Scientist: The site on citrate lyase acyl carrier protein mixes small and nonpolar side chains, exposed backbone and charges of both signs. How does an antibody Fv grip such a surface without burying a charge unpaired?

The target sequence: MELKKPAAAGTMESSDVMVTMCPNPGGGIQIELDSDVKAIFGRAIERTARDVLEEFGVKDALVRMVDKGALDFTIRARVQCAICRSAEVRYDWAKEDPCDRI

The starting design: VH: QVQLVQSGAEVKKPGASVKVSCKGSGYTFTDYQMHWVRQAPGQRLEWIGEIVPKNGETKYNQKFKGRVTLTVDISASTAYMELSSLRSEDTAVYYCARFDKVKPLDIWGQGTLVTVSS VL: DVVMTQSPLSLPVTPGEPASISCRSSQSVSLMKNLSYLNWYLQKPGQSPQLLIYGGSWRESGVPDRFSGSGSGTDFTLKISRVEAEDVGVYYCMQALKTPFTFGQGTKVEIK

Backbone model:
Amino acid sequence: MELKKPAAAGTMESSDVMVTMCPNPGGGIQIELDSDVKAIFGRAIERTARDVLEEFGVKDALVRMVDKGALDFTIRARVQCAICRSAEVRYDWAKEDPCDRI
Amino acid sequence: QVQLVQSGAEVKKPGASVKVSCKGSGYTFTDYQMHWVRQAPGQRLEWIGEIVPKNGETKYNQKFKGRVTLTVDISASTAYMELSSLRSEDTAVYYCARFDKVKPLDIWGQGTLVTVSS
Amino acid sequence: DVVMTQSPLSLPVTPGEPASISCRSSQSVSLMKNLSYLNWYLQKPGQSPQLLIYGGSWRESGVPDRFSGSGSGTDFTLKISRVEAEDVGVYYCMQALKTPFTFGQGTKVEIK
Repeated sequence: MELKKPAAAGTMESSDVMVTMCPNPGGGIQIELDSDVKAIFGRAIERTARDVLEEFGVKDALVRMVDKGALDFTIRARVQCAICRSAEVRYDWAKEDPCDRI
Repeated sequence: QVQLVQSGAEVKKPGASVKVSCKGSGYTFTDYQMHWVRQAPGQRLEWIGEIVPKNGETKYNQKFKGRVTLTVDISASTAYMELSSLRSEDTAVYYCARFDKVKPLDIWGQGTLVTVSS
Repeated sequence: DVVMTQSPLSLPVTPGEPASISCRSSQSVSLMKNLSYLNWYLQKPGQSPQLLIYGGSWRESGVPDRFSGSGSGTDFTLKISRVEAEDVGVYYCMQALKTPFTFGQGTKVEIK
């Protein structure tokens, strides 16, 4: 899956994560994380983001994440939404809009 | 198609108030902030303030502190800007503009001319 | 407040020739690599501003590819590779890093 434009998902509110994503042709996946819990959970947050990118077949992305204490399922949802917005694809959100709701 | 449609031109006397409306269509109104910007003749575009429709939270340019009130009617998908204690220097075109996280102020209303004269 | 400074303020051009507009901010407006809180708008005579470039360098949908944005940090440039008659109007840069959002003075592009 090829990213086409900058996109974002999530909010800066408590228990959320703001995910901003850009195309990065040929540059691989690069994640910049800003989180108050980075020292303890930073690797896990980045792993979750990378897992979603790999699941969607994204090979190249610049990703900035501002974490305000998001749970794993929220991180997954925001990354999924940012991917779909950036790649200009629709995803079937079976139950809950993953983009900007807590 | 995303569209912002504003109320018509207004002529006011100094000291009066004006309330400009901005109706959004073609998108989910509560997913985006609404911002307001004005342009006096021959002047820069000037940011007035923002409102979050979901919870009514506002932020104002300190230049307008105490004179501007932003509100929304979610059921009508409409934002409002009220400016009080009007002065001749408030003569301007007033715009609403949608805030998107990646494309701030991506869609603009057609503008509302407010003329303040005695 | 972040101060936005444009140059030139007036830009007469001949159709078919390139145009270049500079915008400088008083502090960095970068969010991440390849994305800045910097937009370019065109306000055609009698119209509201329309978004041309967002994020410093990203072209809005429906904007002709003769428009391009570049720069990062505090220095940004809008280029029009071949100016057309429909490109006349006032061009503004805007920063959206901090409220109040602030605009440059504008650059009036006109056919000479």

Colleague: The structures and binding effects we discuss are all predicted, and none is measured. Numbering is sequential along each chain, rather than by an antibody scheme.

Scientist: With the starting design as the baseline, what does light-chain Y to D at position 54 do?

Colleague: This framework tyrosine rests against target P6. Computed binding goes down sharply, and no reliable pose emerges. A small, charged carboxylate is probably a poor substitute for an aromatic ring beside proline.

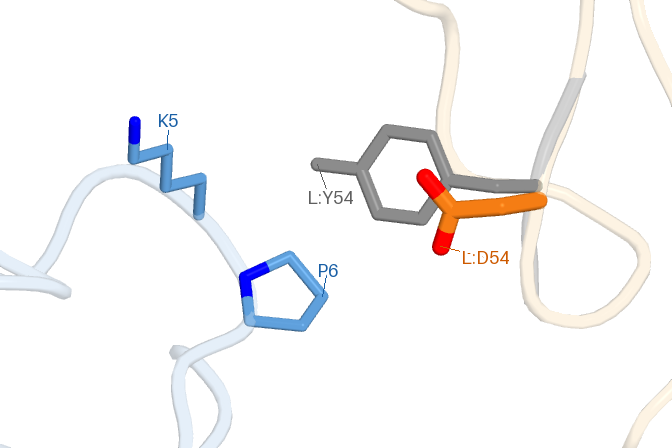
Light-chain Y to D at position 54, overlaid on the earlier pose by target K5 and P6, with the old side chain gray, the new orange and target residues blue. The close-ups each come from a single predicted structure, whose polar contacts are dashed; a bond that most other predictions lack is treated as absent in the text.

Scientist: And light-chain M to I at position 32?

Colleague: This CDR-L1 methionine touches target T20, L62, V63 and R64. The variant ranks worse. Isoleucine keeps only L62 and R64, likely because its shorter, branched chain lacks methionine's reach.

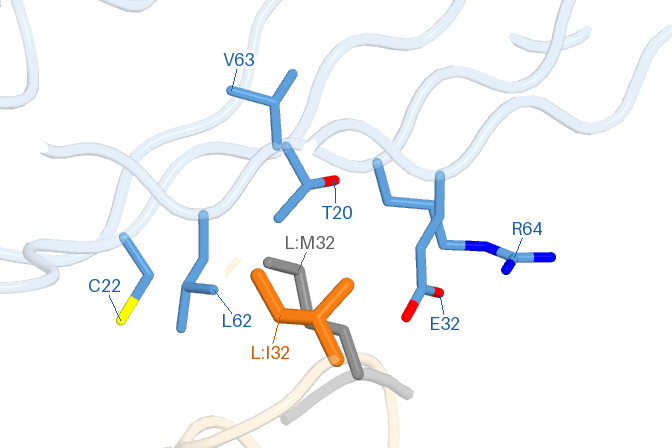
Light-chain M to I at position 32, with target T20, L62, V63 and R64.

Scientist: Suppose heavy-chain V to E at position 102 comes with light-chain L to I at position 35 and Y to R at position 54.

Colleague: All three original residues meet target P6, and the CDR-H3 valine also meets A7 and A8. This is expected to be a far weaker binder, with an uncertain placement. Charges on a nonpolar patch may be costly, but this step cannot separate the edits.

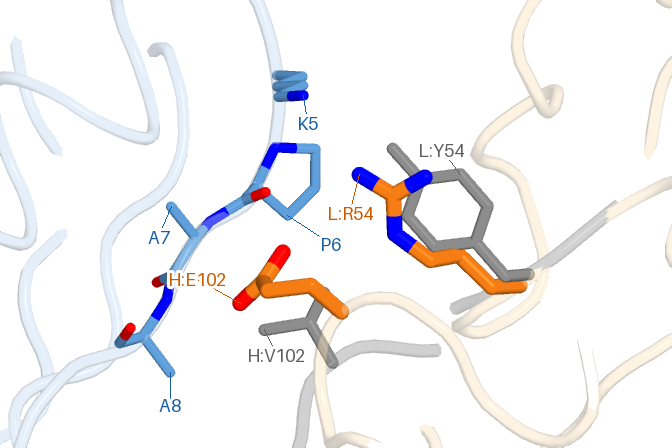
Heavy-chain V to E at position 102 and light-chain Y to R at position 54, overlaid on the earlier pose by target P6, A7 and A8.

Scientist: What about light-chain W to I at position 58?

Colleague: The CDR-L2 tryptophan spans target P6 and P23. The design ranks far worse and has no dependable pose. Isoleucine presumably lacks the broad face needed to bridge both prolines.

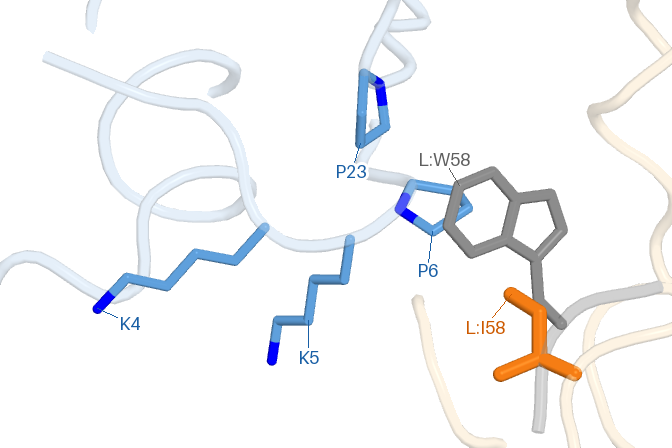
Light-chain W to I at position 58, with target P6 and P23.

Scientist: And light-chain L to I at position 35 alone?

Colleague: That CDR-L1 leucine lies against target P6. Computed binding goes down steeply even without the accompanying charges, leaving the pose unresolved. Since the residues are isomers, shape is the likely cause: isoleucine branches closer to the backbone.

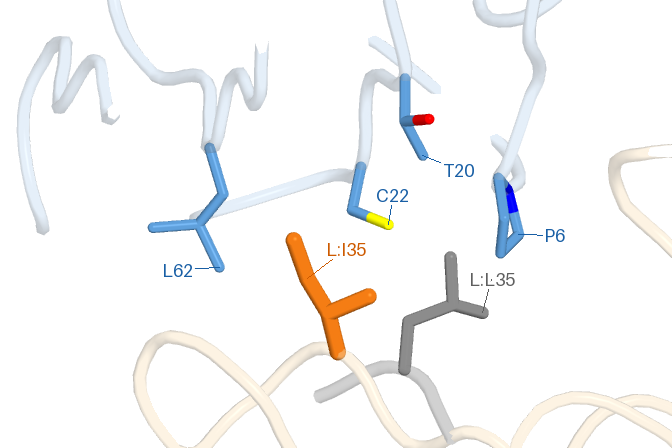
Light-chain L to I at position 35, with target P6 and C22.

Scientist: What happens with heavy-chain D to R at position 31?

Colleague: This CDR-H1 aspartate has no consistent partner in the baseline. The ranking is about unchanged. Arginine sits near the similarly charged target R85, apparently adding nothing useful, so aspartate stays.

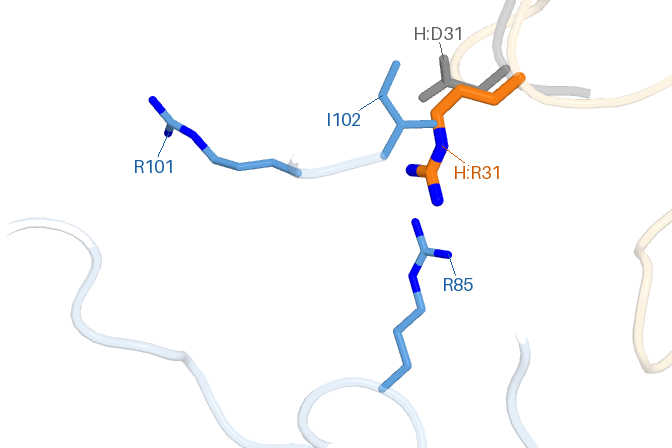
Heavy-chain D to R at position 31, with target R85, R101 and I102.

Scientist: How about light-chain M to S at position 32?

Colleague: Methionine covers target T20 and L62 through R64. With serine, the design is expected to be a much weaker binder and cannot be placed reliably. Together with isoleucine, this suggests that both length and nonpolar surface matter.

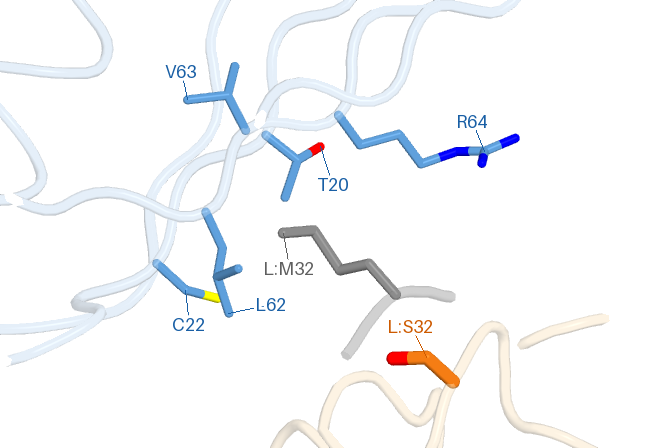
Light-chain M to S at position 32, overlaid on the earlier pose by target T20, L62 and R64.

Scientist: And heavy-chain K to H at position 101?

Colleague: This CDR-H3 lysine touches target A8 and M18, hydrogen-bonds to the G10 backbone and forms a salt bridge with D100. Computed binding holds about level, so lysine stays. Histidine keeps only M18, while light-chain W58 gains target K5 and light-chain L31 loses target T20. Perhaps lysine's polar bonds barely repay the cost of shedding water.

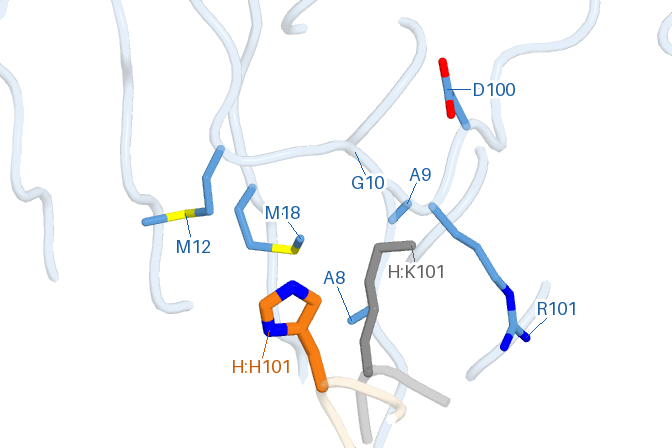
Heavy-chain K to H at position 101, with target A8, G10, M18 and D100.

Scientist: Take light-chain N to Y at position 34, L to T at position 35 and Y to N at position 54 together.

Colleague: The original asparagine touches target L62, and the other two touch P6. The combination ranks far worse, with no trustworthy pose. Lost nonpolar cover over P6 is plausible, though no edit is isolated.

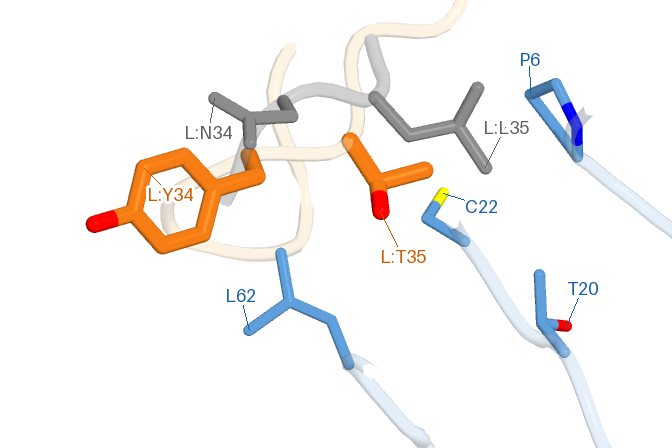
Light-chain N to Y at position 34 and L to T at position 35, overlaid on the earlier pose by target P6 and L62.

Scientist: What of heavy-chain K to M at position 101 and V to L at position 102, plus light-chain L to E at position 31?

Colleague: The heavy-chain pair meets target P6 through A8, G10, M18 and D100, while the light-chain leucine meets T20 and R64. Computed binding goes down greatly. Without a settled pose, contacts cannot tell us which edit is responsible.

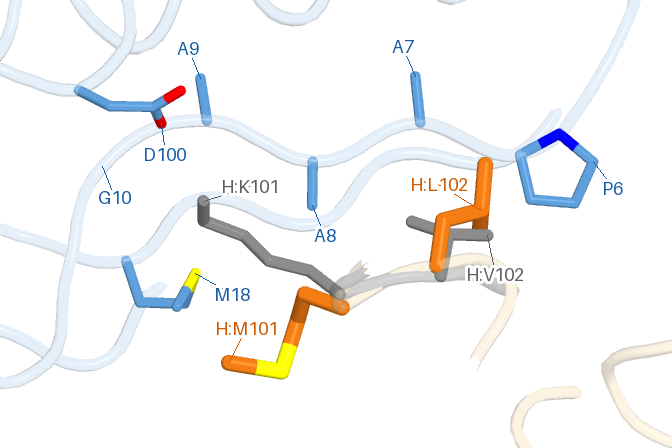
Heavy-chain K to M at position 101 and V to L at position 102, overlaid on the earlier pose by target P6, A8 and D100.

Scientist: And light-chain L to Y at position 31?

Colleague: That CDR-L1 leucine leans on target T20 and R64. The variant ranks better and becomes the baseline. Tyrosine keeps both contacts, and a backbone hydrogen bond to R64 appears. The ring may seat the loop more snugly against the target's strands.

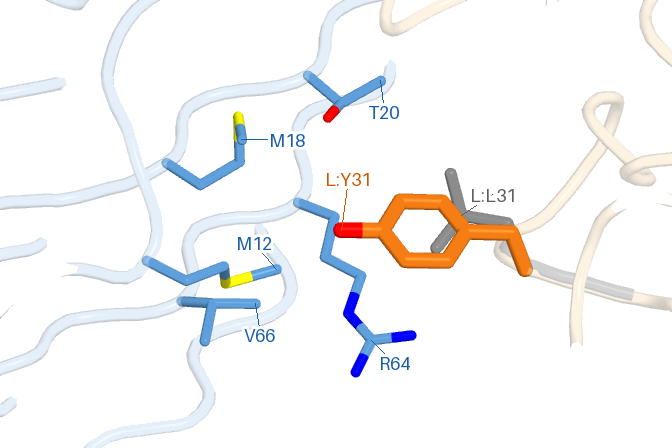
Light-chain L to Y at position 31, with target T20 and R64.

Scientist: How about heavy-chain V to N at position 52, with light-chain S to R at position 30 and L to M at position 97?

Colleague: These lie in CDR-H2, CDR-L1 and CDR-L3, none in steady contact with the target. Computed binding goes up, and all three join the baseline. The new residues make no lasting contacts either. Heavy-chain K101 is no longer near target R85, possibly easing repulsion, but no single edit can take credit.

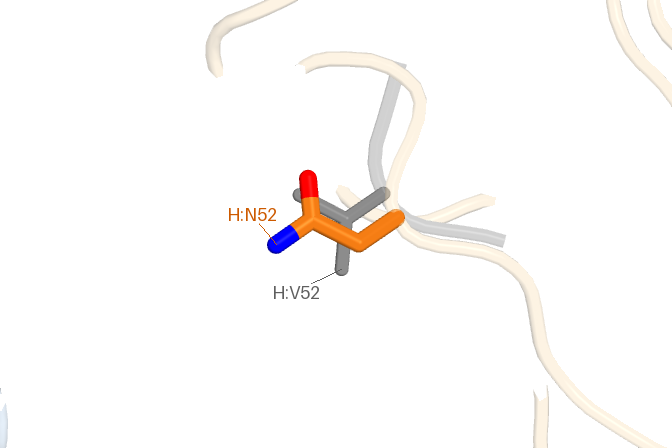
Heavy-chain V to N at position 52, with no target residue close enough to draw.

Scientist: What does light-chain Y to A at position 31 do?

Colleague: Tyrosine touches target T20 and R64, with the backbone bond to R64. The alanine variant is expected to be a weaker binder. The bond survives but the packing disappears, suggesting that the ring itself contributes.

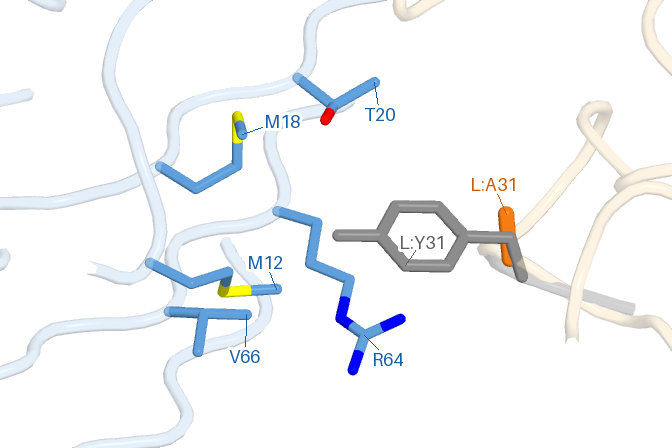
Light-chain Y to A at position 31, with target T20 and R64.

Scientist: And light-chain L to V at position 35?

Colleague: In this baseline, leucine reaches target P6 and C22. Valine ranks worse. It keeps only C22, which light-chain M32 stops touching. Like isoleucine, valine branches near the backbone, a shape that seems to fit poorly here.

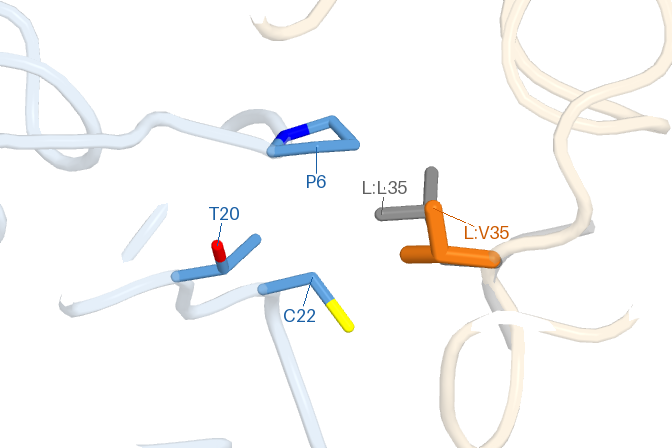
Light-chain L to V at position 35, with target P6, T20 and C22.

Scientist: What about light-chain W to N at position 58?

Colleague: Tryptophan still bridges target P6 and P23. Computed binding goes down. Asparagine retains only P6, and light-chain Y54 loses its own P6 contact, so the large ring may also support its neighbor.

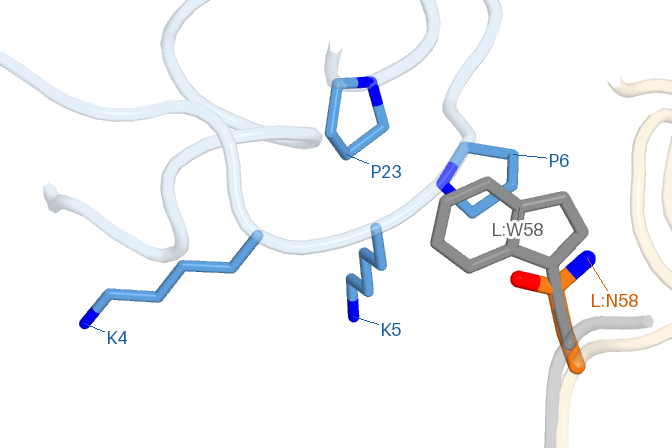
Light-chain W to N at position 58, with target P6 and P23.

Scientist: And light-chain W to M at position 58?

Colleague: Replacing that same proline-bridging ring ranks far worse. Methionine also keeps only target P6, and light-chain Y54 again loses it. Nonpolar character alone seems insufficient, though the contacts don't explain why the drop exceeds asparagine's.

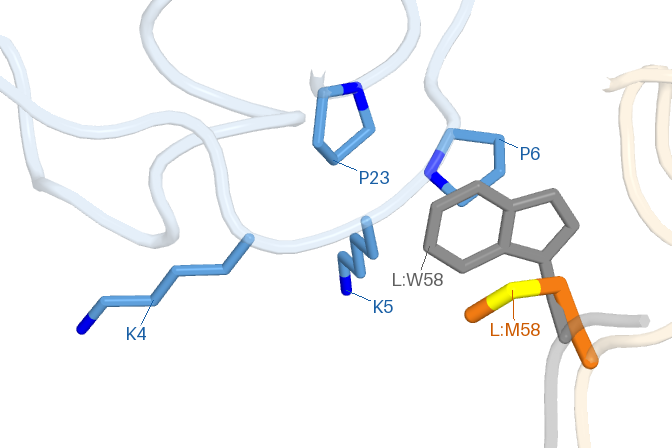
Light-chain W to M at position 58, with target P6 and P23.

Scientist: What happens with heavy-chain P to R at position 104?

Colleague: This CDR-H3 proline has no regular target contact. The variant is expected to be a stronger binder and becomes the baseline. Arginine lies near the like-charged target K5, and heavy-chain K101 and V102 lose target M18 and A8, respectively. However, heavy-chain D31 now contacts target R101 and forms a salt bridge with it. Removing proline's constraint may let the interface shift, an indirect benefit.

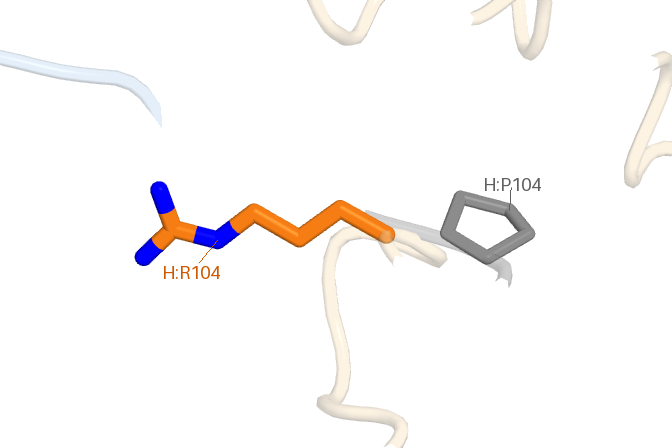
Heavy-chain P to R at position 104, with no target residue close enough to draw.

Scientist: Which design is best overall?

Colleague: This baseline, which ranks far better than the start and has a confidently predicted interface. It carries heavy-chain N52 and R104, and light-chain R30, Y31 and M97.

Its sequence: VH: QVQLVQSGAEVKKPGASVKVSCKGSGYTFTDYQMHWVRQAPGQRLEWIGEINPKNGETKYNQKFKGRVTLTVDISASTAYMELSSLRSEDTAVYYCARFDKVKRLDIWGQGTLVTVSS VL: DVVMTQSPLSLPVTPGEPASISCRSSQSVRYMKNLSYLNWYLQKPGQSPQLLIYGGSWRESGVPDRFSGSGSGTDFTLKISRVEAEDVGVYYCMQAMKTPFTFGQGTKVEIK

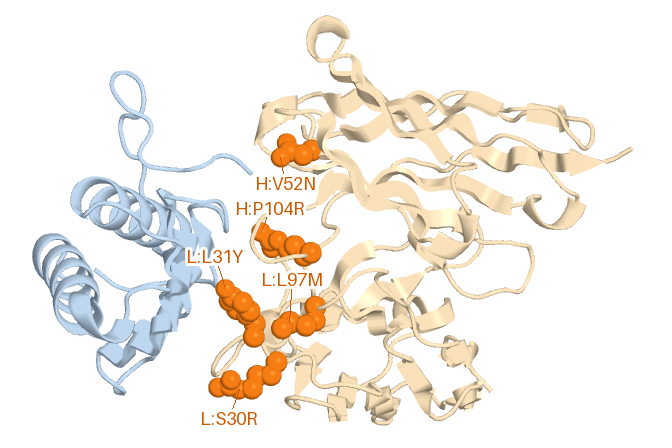
The final complex, with the target pale blue, the binder pale orange and side chains that differ from the start as orange spheres.

Scientist: So what does this target want from a binder?

Colleague: The predictions favor closely fitted nonpolar surfaces. Around target P6, that means aromatic light-chain Y54 and W58, and leucine at light-chain position 35, with heavy-chain V102 alongside. Over target T20 and R64, they favor a ring at light-chain position 31 and a long, flexible methionine at 32.

Heavy-chain D31 and K101 pair with target R101 and D100 in the final model, although histidine can replace that lysine in the starting design. Positions without direct contact also matter, with arginine favored over proline at heavy-chain 104. The predictions argue against shrinking the light-chain anchors, branching near the backbone at light-chain 32 or 35, and trading a ring beside target P6 for a charge.